Student: What surface of this HEPN domain-containing protein from Methylobacterium does the nanobody cover?

Target: MSGASDPGDWIEKARQDARSARRLLADPPELEDAAFHVHQAVEKAAKALLVADGIRYPRGRGAGHDLVALARLIPTTHPLHAPASRLSDLTPWATAFRYPVDDPLTSEPLPTTEEIVRRLVETEMFVEAVARQVGATR

Starting nanobody: QVQLQESGGGLVQPGGSLRLSCAASGSVSSIISEGWYRQPPGKQREWVATIAKNGKIHYADSVKGRFAISRDNAKNTVYLQMNDLKPEDTAVYYCNAFSKPGTSWGQGTQVTVSS

Predicted structure:
Amino acid sequence: MSGASDPGDWIEKARQDARSARRLLADPPELEDAAFHVHQAVEKAAKALLVADGIRYPRGRGAGHDLVALARLIPTTHPLHAPASRLSDLTPWATAFRYPVDDPLTSEPLPTTEEIVRRLVETEMFVEAVARQVGATR
Amino acid sequence: QVQLQESGGGLVQPGGSLRLSCAASGSVSSIISEGWYRQPPGKQREWVATIAKNGKIHYADSVKGRFAISRDNAKNTVYLQMNDLKPEDTAVYYCNAFSKPGTSWGQGTQVTVSS
Repeated sequence: MSGASDPGDWIEKARQDARSARRLLADPPELEDAAFHVHQAVEKAAKALLVADGIRYPRGRGAGHDLVALARLIPTTHPLHAPASRLSDLTPWATAFRYPVDDPLTSEPLPTTEEIVRRLVETEMFVEAVARQVGATR
Repeated sequence: QVQLQESGGGLVQPGGSLRLSCAASGSVSSIISEGWYRQPPGKQREWVATIAKNGKIHYADSVKGRFAISRDNAKNTVYLQMNDLKPEDTAVYYCNAFSKPGTSWGQGTQVTVSS
């Protein structure tokens, strides 16, 4: 099994995103790009879990970036439901900082270095917890 | 690489206080931020507090006003002062250090809040 139907391939991609975020937080930090990669790591780890459990998720253009929607597909009795739900507030990090904004009053606030570090640590724990669940340990 | 050693856990009654310590050794100059996490019984590890290299401090909502994180740079030690402890604060507390090559964790110290 390989590609989008292989939980292990999703986990490896999630790990690549987490590593990218960590590098981007070195001095000088690139906060917007780091936040994007944190989001991407969560998305891919959540998809790994859903694929491993045979749960379908939306696949259209832009549809996979909604971490709230992905987290809701995880059964509430699953031990990883709560971690995924806590991380789902990162949904805006997929697109909010990629382009100049036309109206700063409606823009997502730029996260601090400290917030991104905290969320990356939380994300790394989630990625590895999913990896253990789906048998993709290092 | 960074090594971390926690201490200061124990049994305390509701409303009581504890002070946790986390001594860092090794490549301490590579640390970008340090923090405390906790793992309640039967739950996943959750964030408690962070102190950045520049001294900025952040807390989880559930502990704001009750817990205080601080750092003694001369001793390479981070502290967590925990006041007004509640039964839901019962957990294994882990310190961590975020650095460029990776995140380091201590072995954890048990805090139990029970009458």

Tutor: A mostly helical face, where L25, V117, L120, V121 and M125 form a hydrophobic patch bordered by R22, E114, R118 and E124. The nanobody meets it with CDR2, CDR3 and framework residues. All structures and outcomes here are computed, and none has been checked by experiment. Numbering is sequential along each chain, not by an antibody scheme. Each design is compared with the reference, the best one so far.

Student: The nanobody's T103, in CDR3, hydrogen-bonds to the target's R22 and E124. If the reference acquires T103→A, which way does binding move?

Tutor: Downward, the predictions say, and the binder has no reliable placement. Alanine lacks a hydroxyl, which probably costs it that polar attachment.

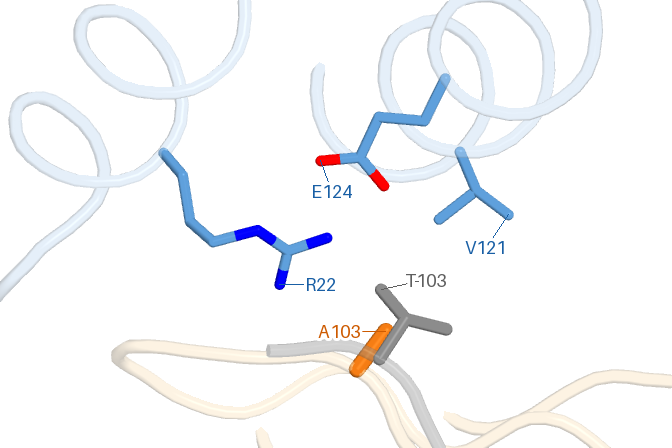
T103→A near the target's R22, V121 and E124, with the old side chain gray, the new one orange and target residues blue. In every panel, a dashed line is a polar contact in that particular model; the description keeps to bonds found in a majority of the models.

Student: The binder's F98, also in CDR3, rests against the target's R22, L25, V117, L120 and V121. What's the verdict on F98→S?

Tutor: Unfavorable: much weaker predicted binding, with the docking uncertain. A small polar serine likely leaves the hydrophobic patch uncovered.

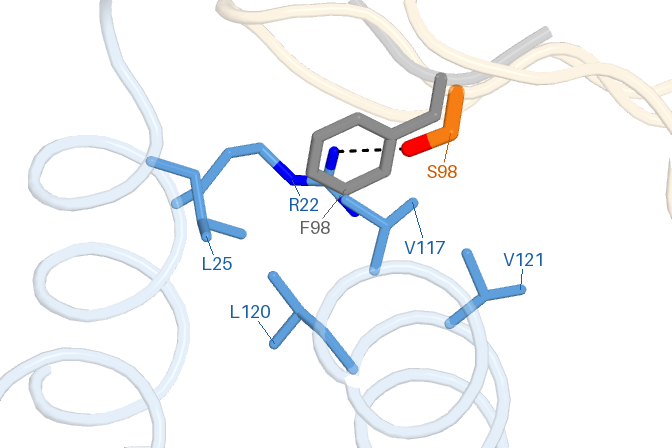
F98→S among the target's R22, L25, V117, L120 and V121.

Student: Next to that ring, the binder's S99 makes a backbone hydrogen bond to the target's R22. True or false: F98→Y + S99→A would boost affinity.

Tutor: False; predicted affinity falls sharply, and no dependable binding mode emerges. Tyrosine may push a hydroxyl into nonpolar surroundings, but the two mutations can't be judged separately.

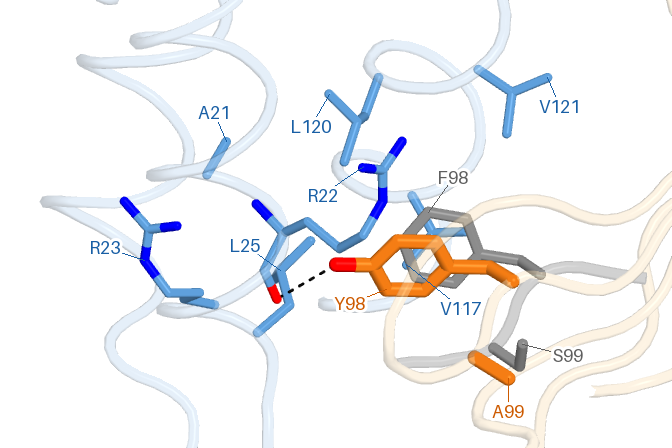
F98→Y + S99→A with the target's R22, L25, V117, L120 and V121.

Student: Does S99→Q + T103→N leave the target bound more firmly? Both original binder residues bond to the target's R22, and T103 also to E124.

Tutor: No, far less firmly in the model, which can't place the binder with confidence. Both replacements can form hydrogen bonds, so polarity alone seems insufficient; shape may matter at either position.

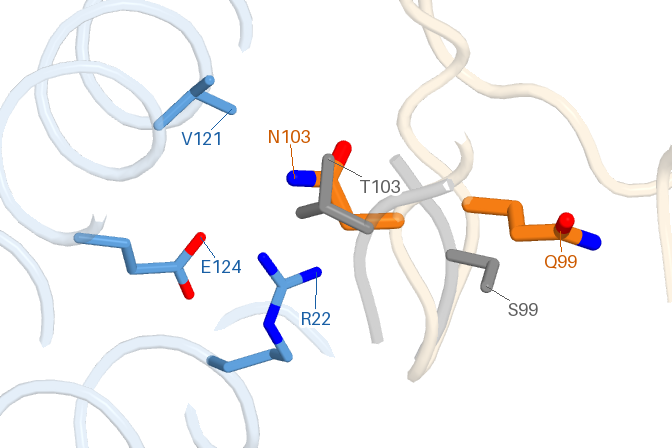
S99→Q + T103→N beside the target's R22, V121 and E124.

Student: The binder's S99 and G102 each hold the target's R22 through the backbone. Would S99→T + G102→D count as affinity maturation?

Tutor: Yes, it is predicted to mature affinity, and this design becomes the reference. Both backbone bonds persist, so the contacts don't explain the gain. Threonine might steady the loop, or aspartate complement the arginine's charge.

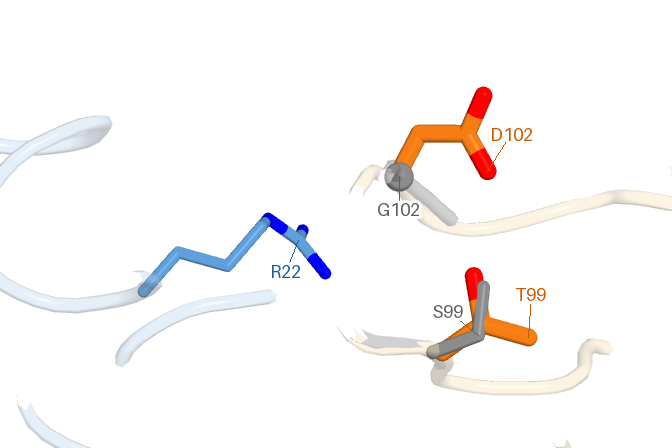
S99→T + G102→D around the target's R22.

Student: The binder's K56, in CDR2, lies against the target's E114, while T103 now bonds only to R22. Where would K56→H + T103→I send binding?

Tutor: Steeply downward, most likely, with the binder's position unresolved. Isoleucine lacks the hydroxyl, echoing the alanine result, though losing a positive charge near E114 could contribute.

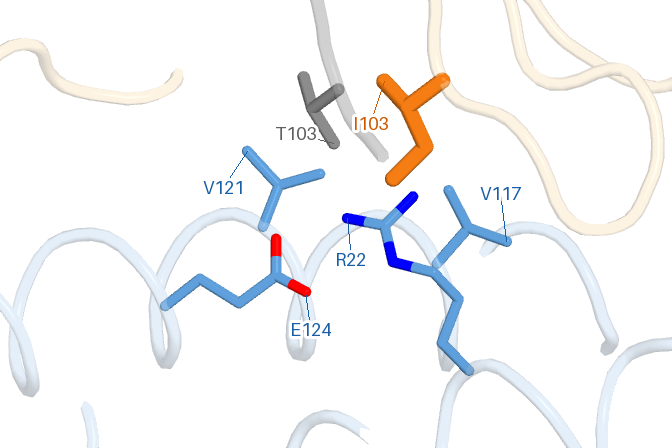
T103→I near the target's R22, V117, V121 and E124.

Student: With the binder's F98 on the hydrophobic patch and T99's backbone on the target's R22, what's the verdict on F98→Y + T99→L?

Tutor: Unfavorable: far weaker computed binding and no trustworthy arrangement. Both designs containing Y98 fare badly, which casts suspicion on its hydroxyl, but both also alter position 99.

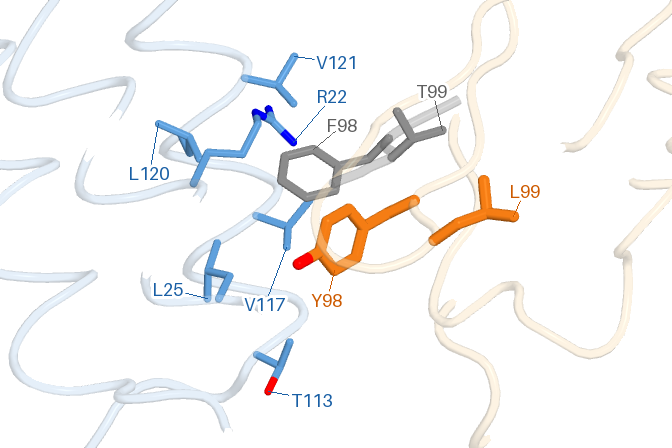
F98→Y + T99→L with the target's R22, L25, V117, L120 and V121.

Student: True or false: F98→L alone, replacing the ring that touches the target's R22, L25, V117, L120 and V121, would raise affinity.

Tutor: False; modelled affinity goes down. Leucine still reaches R22, V117 and L120, but not L25 or V121. The binder's T99, D102 and T103 lose their hydrogen bonds to R22, while P101 gains one through its backbone. The ring therefore seems both to fill the patch and to position the loop.

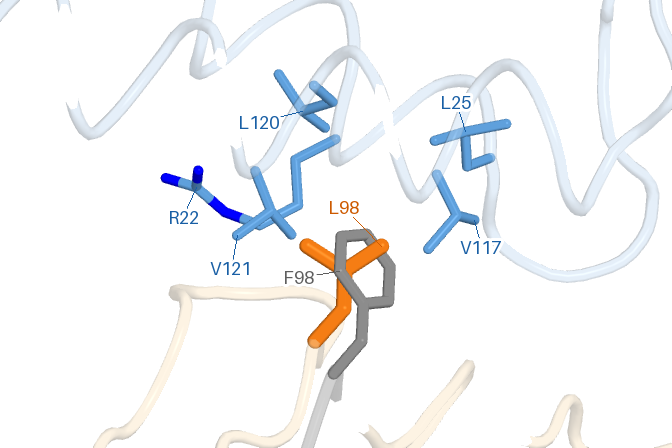
F98→L among the target's R22, L25, V117, L120 and V121.

Student: In CDR3, K100 leans on the target's A26 and T103 bonds to R22. Is the target held more firmly after K100→G + T103→V?

Tutor: No, less firmly by prediction, and the docking is doubtful. Valine has threonine's shape without its hydroxyl, again pointing to that group. However, glycine also removes a side chain and may loosen the loop.

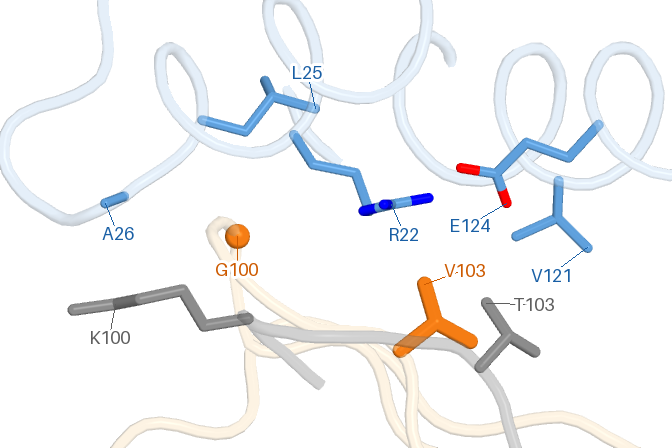
K100→G + T103→V with the target's R22, L25, A26, V121 and E124.

Student: The binder's H58, in CDR2, touches the target's E114, and N96, in CDR3, only grazes V121. Is H58→N + N96→W affinity-maturing?

Tutor: No, predicted affinity stays about flat, so the reference stands. N58 has no consistent partner, W96 meets V117, and the binder shifts. Its framework Q44 gains a hydrogen bond to the backbone of the target's M125, and its P101 lies against R22 and bonds to it through the backbone. But F98 leaves R22, L120 and V121, so gains and losses plausibly cancel.

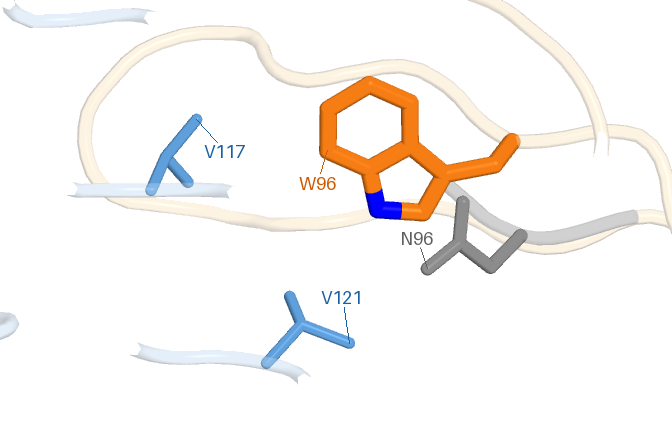
N96→W beside the target's V117 and V121.

Student: Suppose the reference acquires F98→L + T99→D, changing the ring on the patch and the residue whose backbone binds the target's R22. Which way does binding go?

Tutor: A long way down, by prediction, with no reliable placement. Leucine alone does less harm, so aspartate probably adds to it, perhaps by disturbing the loop's shape.

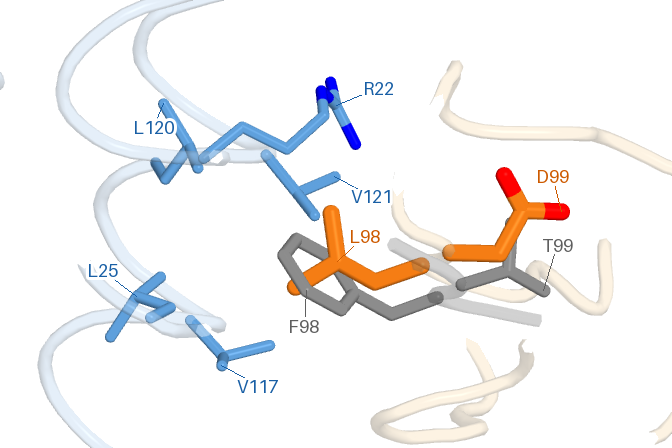
F98→L + T99→D with the target's R22, L25, V117, L120 and V121.

Student: The binder's F98 touches the target's R22 as well as the hydrophobic patch. What's the verdict on F98→E?

Tutor: Unfavorable: much weaker expected binding, and an uncertain binding mode. Burying a charge among leucines and valines likely costs more than any attraction to R22 repays.

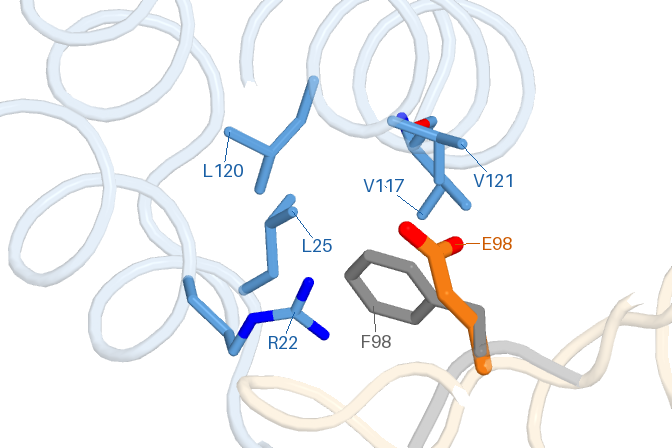
F98→E laid onto the earlier design's pose, among the target's R22, L25, V117, L120 and V121.

Student: The binder's A52, in CDR2, contacts the target's E114, and K100 contacts A26. True or false: A52→L + K100→R would boost affinity.

Tutor: False; computed affinity stays roughly level, and neither mutation is kept. Each new residue has the same partner as before, so the extra bulk apparently finds nothing more to grip.

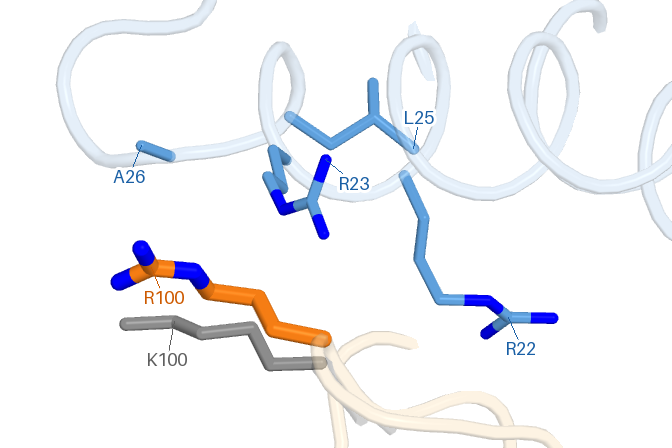
K100→R near the target's R22, R23, L25 and A26.

Student: P101, in CDR3, only brushes the target's R22. Does P101→A leave the target bound more firmly?

Tutor: Yes, more firmly in the prediction, making this the new reference. Alanine also just brushes R22, so contacts offer no explanation. Removing proline's backbone constraint may let the loop settle better.

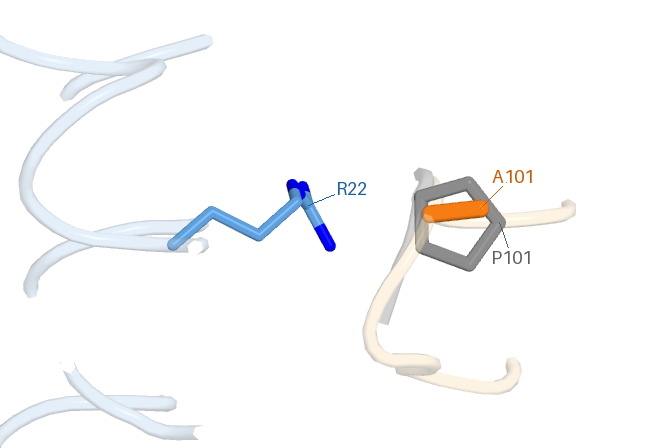
P101→A beside the target's R22.

Student: I32, in CDR1, has no lasting contact with the target, while the binder's K100 touches A26. Would I32→F + K100→F mature affinity?

Tutor: Yes, predicted affinity improves, and both mutations join the reference. F32 lies against the target's T113, E114 and V117. F100 covers L25 and A26, while F98 gives up L25. More buried nonpolar surface is a plausible cause, though this design alone can't say which ring matters.

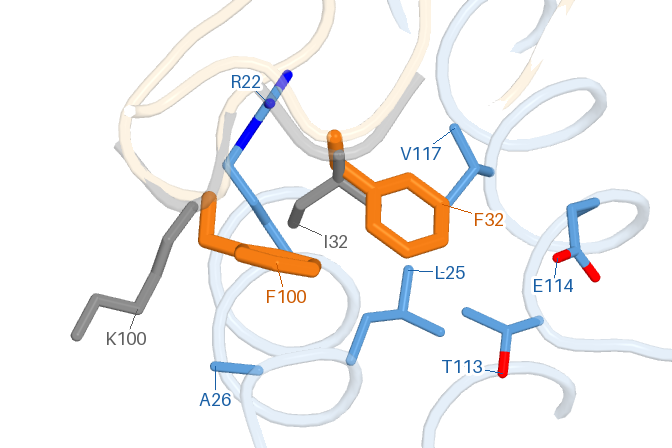
I32→F + K100→F with the target's R22, L25, A26, T113, E114 and V117.

Student: The binder's T103 still hydrogen-bonds to the target's R22. Where does T103→D take binding?

Tutor: Far downward, most likely, with no convincing docking. Aspartate might pair with arginine, but the target's E124 is close and could repel it. Taken with the other replacements, this suggests the site suits a small, neutral, hydroxyl-bearing side chain.

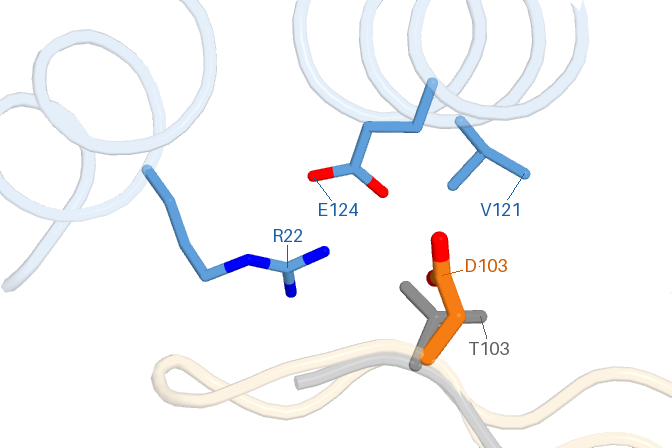
T103→D laid onto the earlier design's pose, near the target's R22, V121 and E124.

Student: The binder's F32 rests on the target's T113, E114 and V117. What's the verdict on F32→E?

Tutor: Indifferent: no real change in predicted binding, so F32 stays. Glutamate makes no consistent contact, yet little is lost. That suggests the ring at 32 is dispensable and the earlier gain owes more to F100.

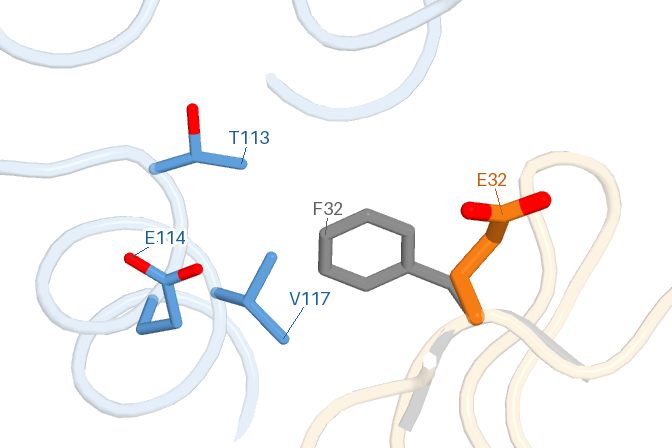
F32→E beside the target's T113, E114 and V117.

Student: Which design is best overall?

Tutor: The one carrying I32→F + S99→T + K100→F + P101→A + G102→D. It is predicted to bind far better than the start, with a confidently modelled interface.

Final nanobody: QVQLQESGGGLVQPGGSLRLSCAASGSVSSIFSEGWYRQPPGKQREWVATIAKNGKIHYADSVKGRFAISRDNAKNTVYLQMNDLKPEDTAVYYCNAFTFADTSWGQGTQVTVSS

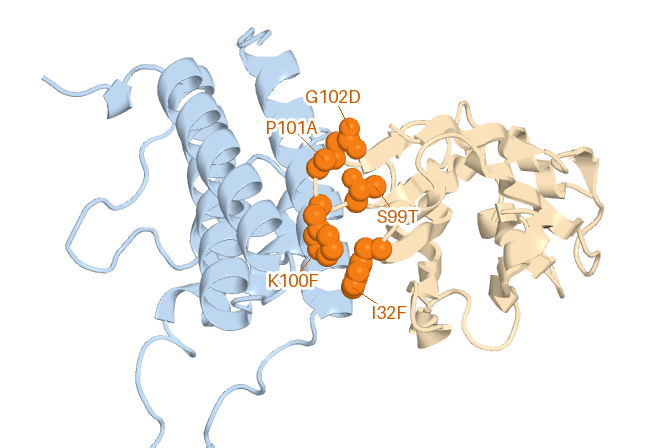
The whole final complex, with the target pale blue, the binder pale orange and the side chains that differ from the start as orange spheres.

Student: So what does this target want from a binder?

Tutor: The predictions favor a CDR3 that covers the hydrophobic patch while holding the target's R22. That means phenylalanine at binder position 98, against V117, L120 and V121, and threonine at 103, bonding to R22. They also favor T99 and D102 as a pair, their backbones bonded to R22, alanine over proline at 101, and probably an aromatic ring at 100, over L25 and A26.

Around this core sit binder contacts that no design alters: Y37 and W105 on the target's V121 and M125, R45 on M125, W47 on R118, Q44 on L80 and P83, and N54 bonding to E114. Binder position 32 appears tolerant, and 52 may be too.

The predictions argue against smaller, polar or charged residues at 98 and against any of the tried replacements for T103. Larger or charged residues at 99 also look risky, though they only appear alongside other mutations. Added contacts seem to bring little when they draw F98 off its patch.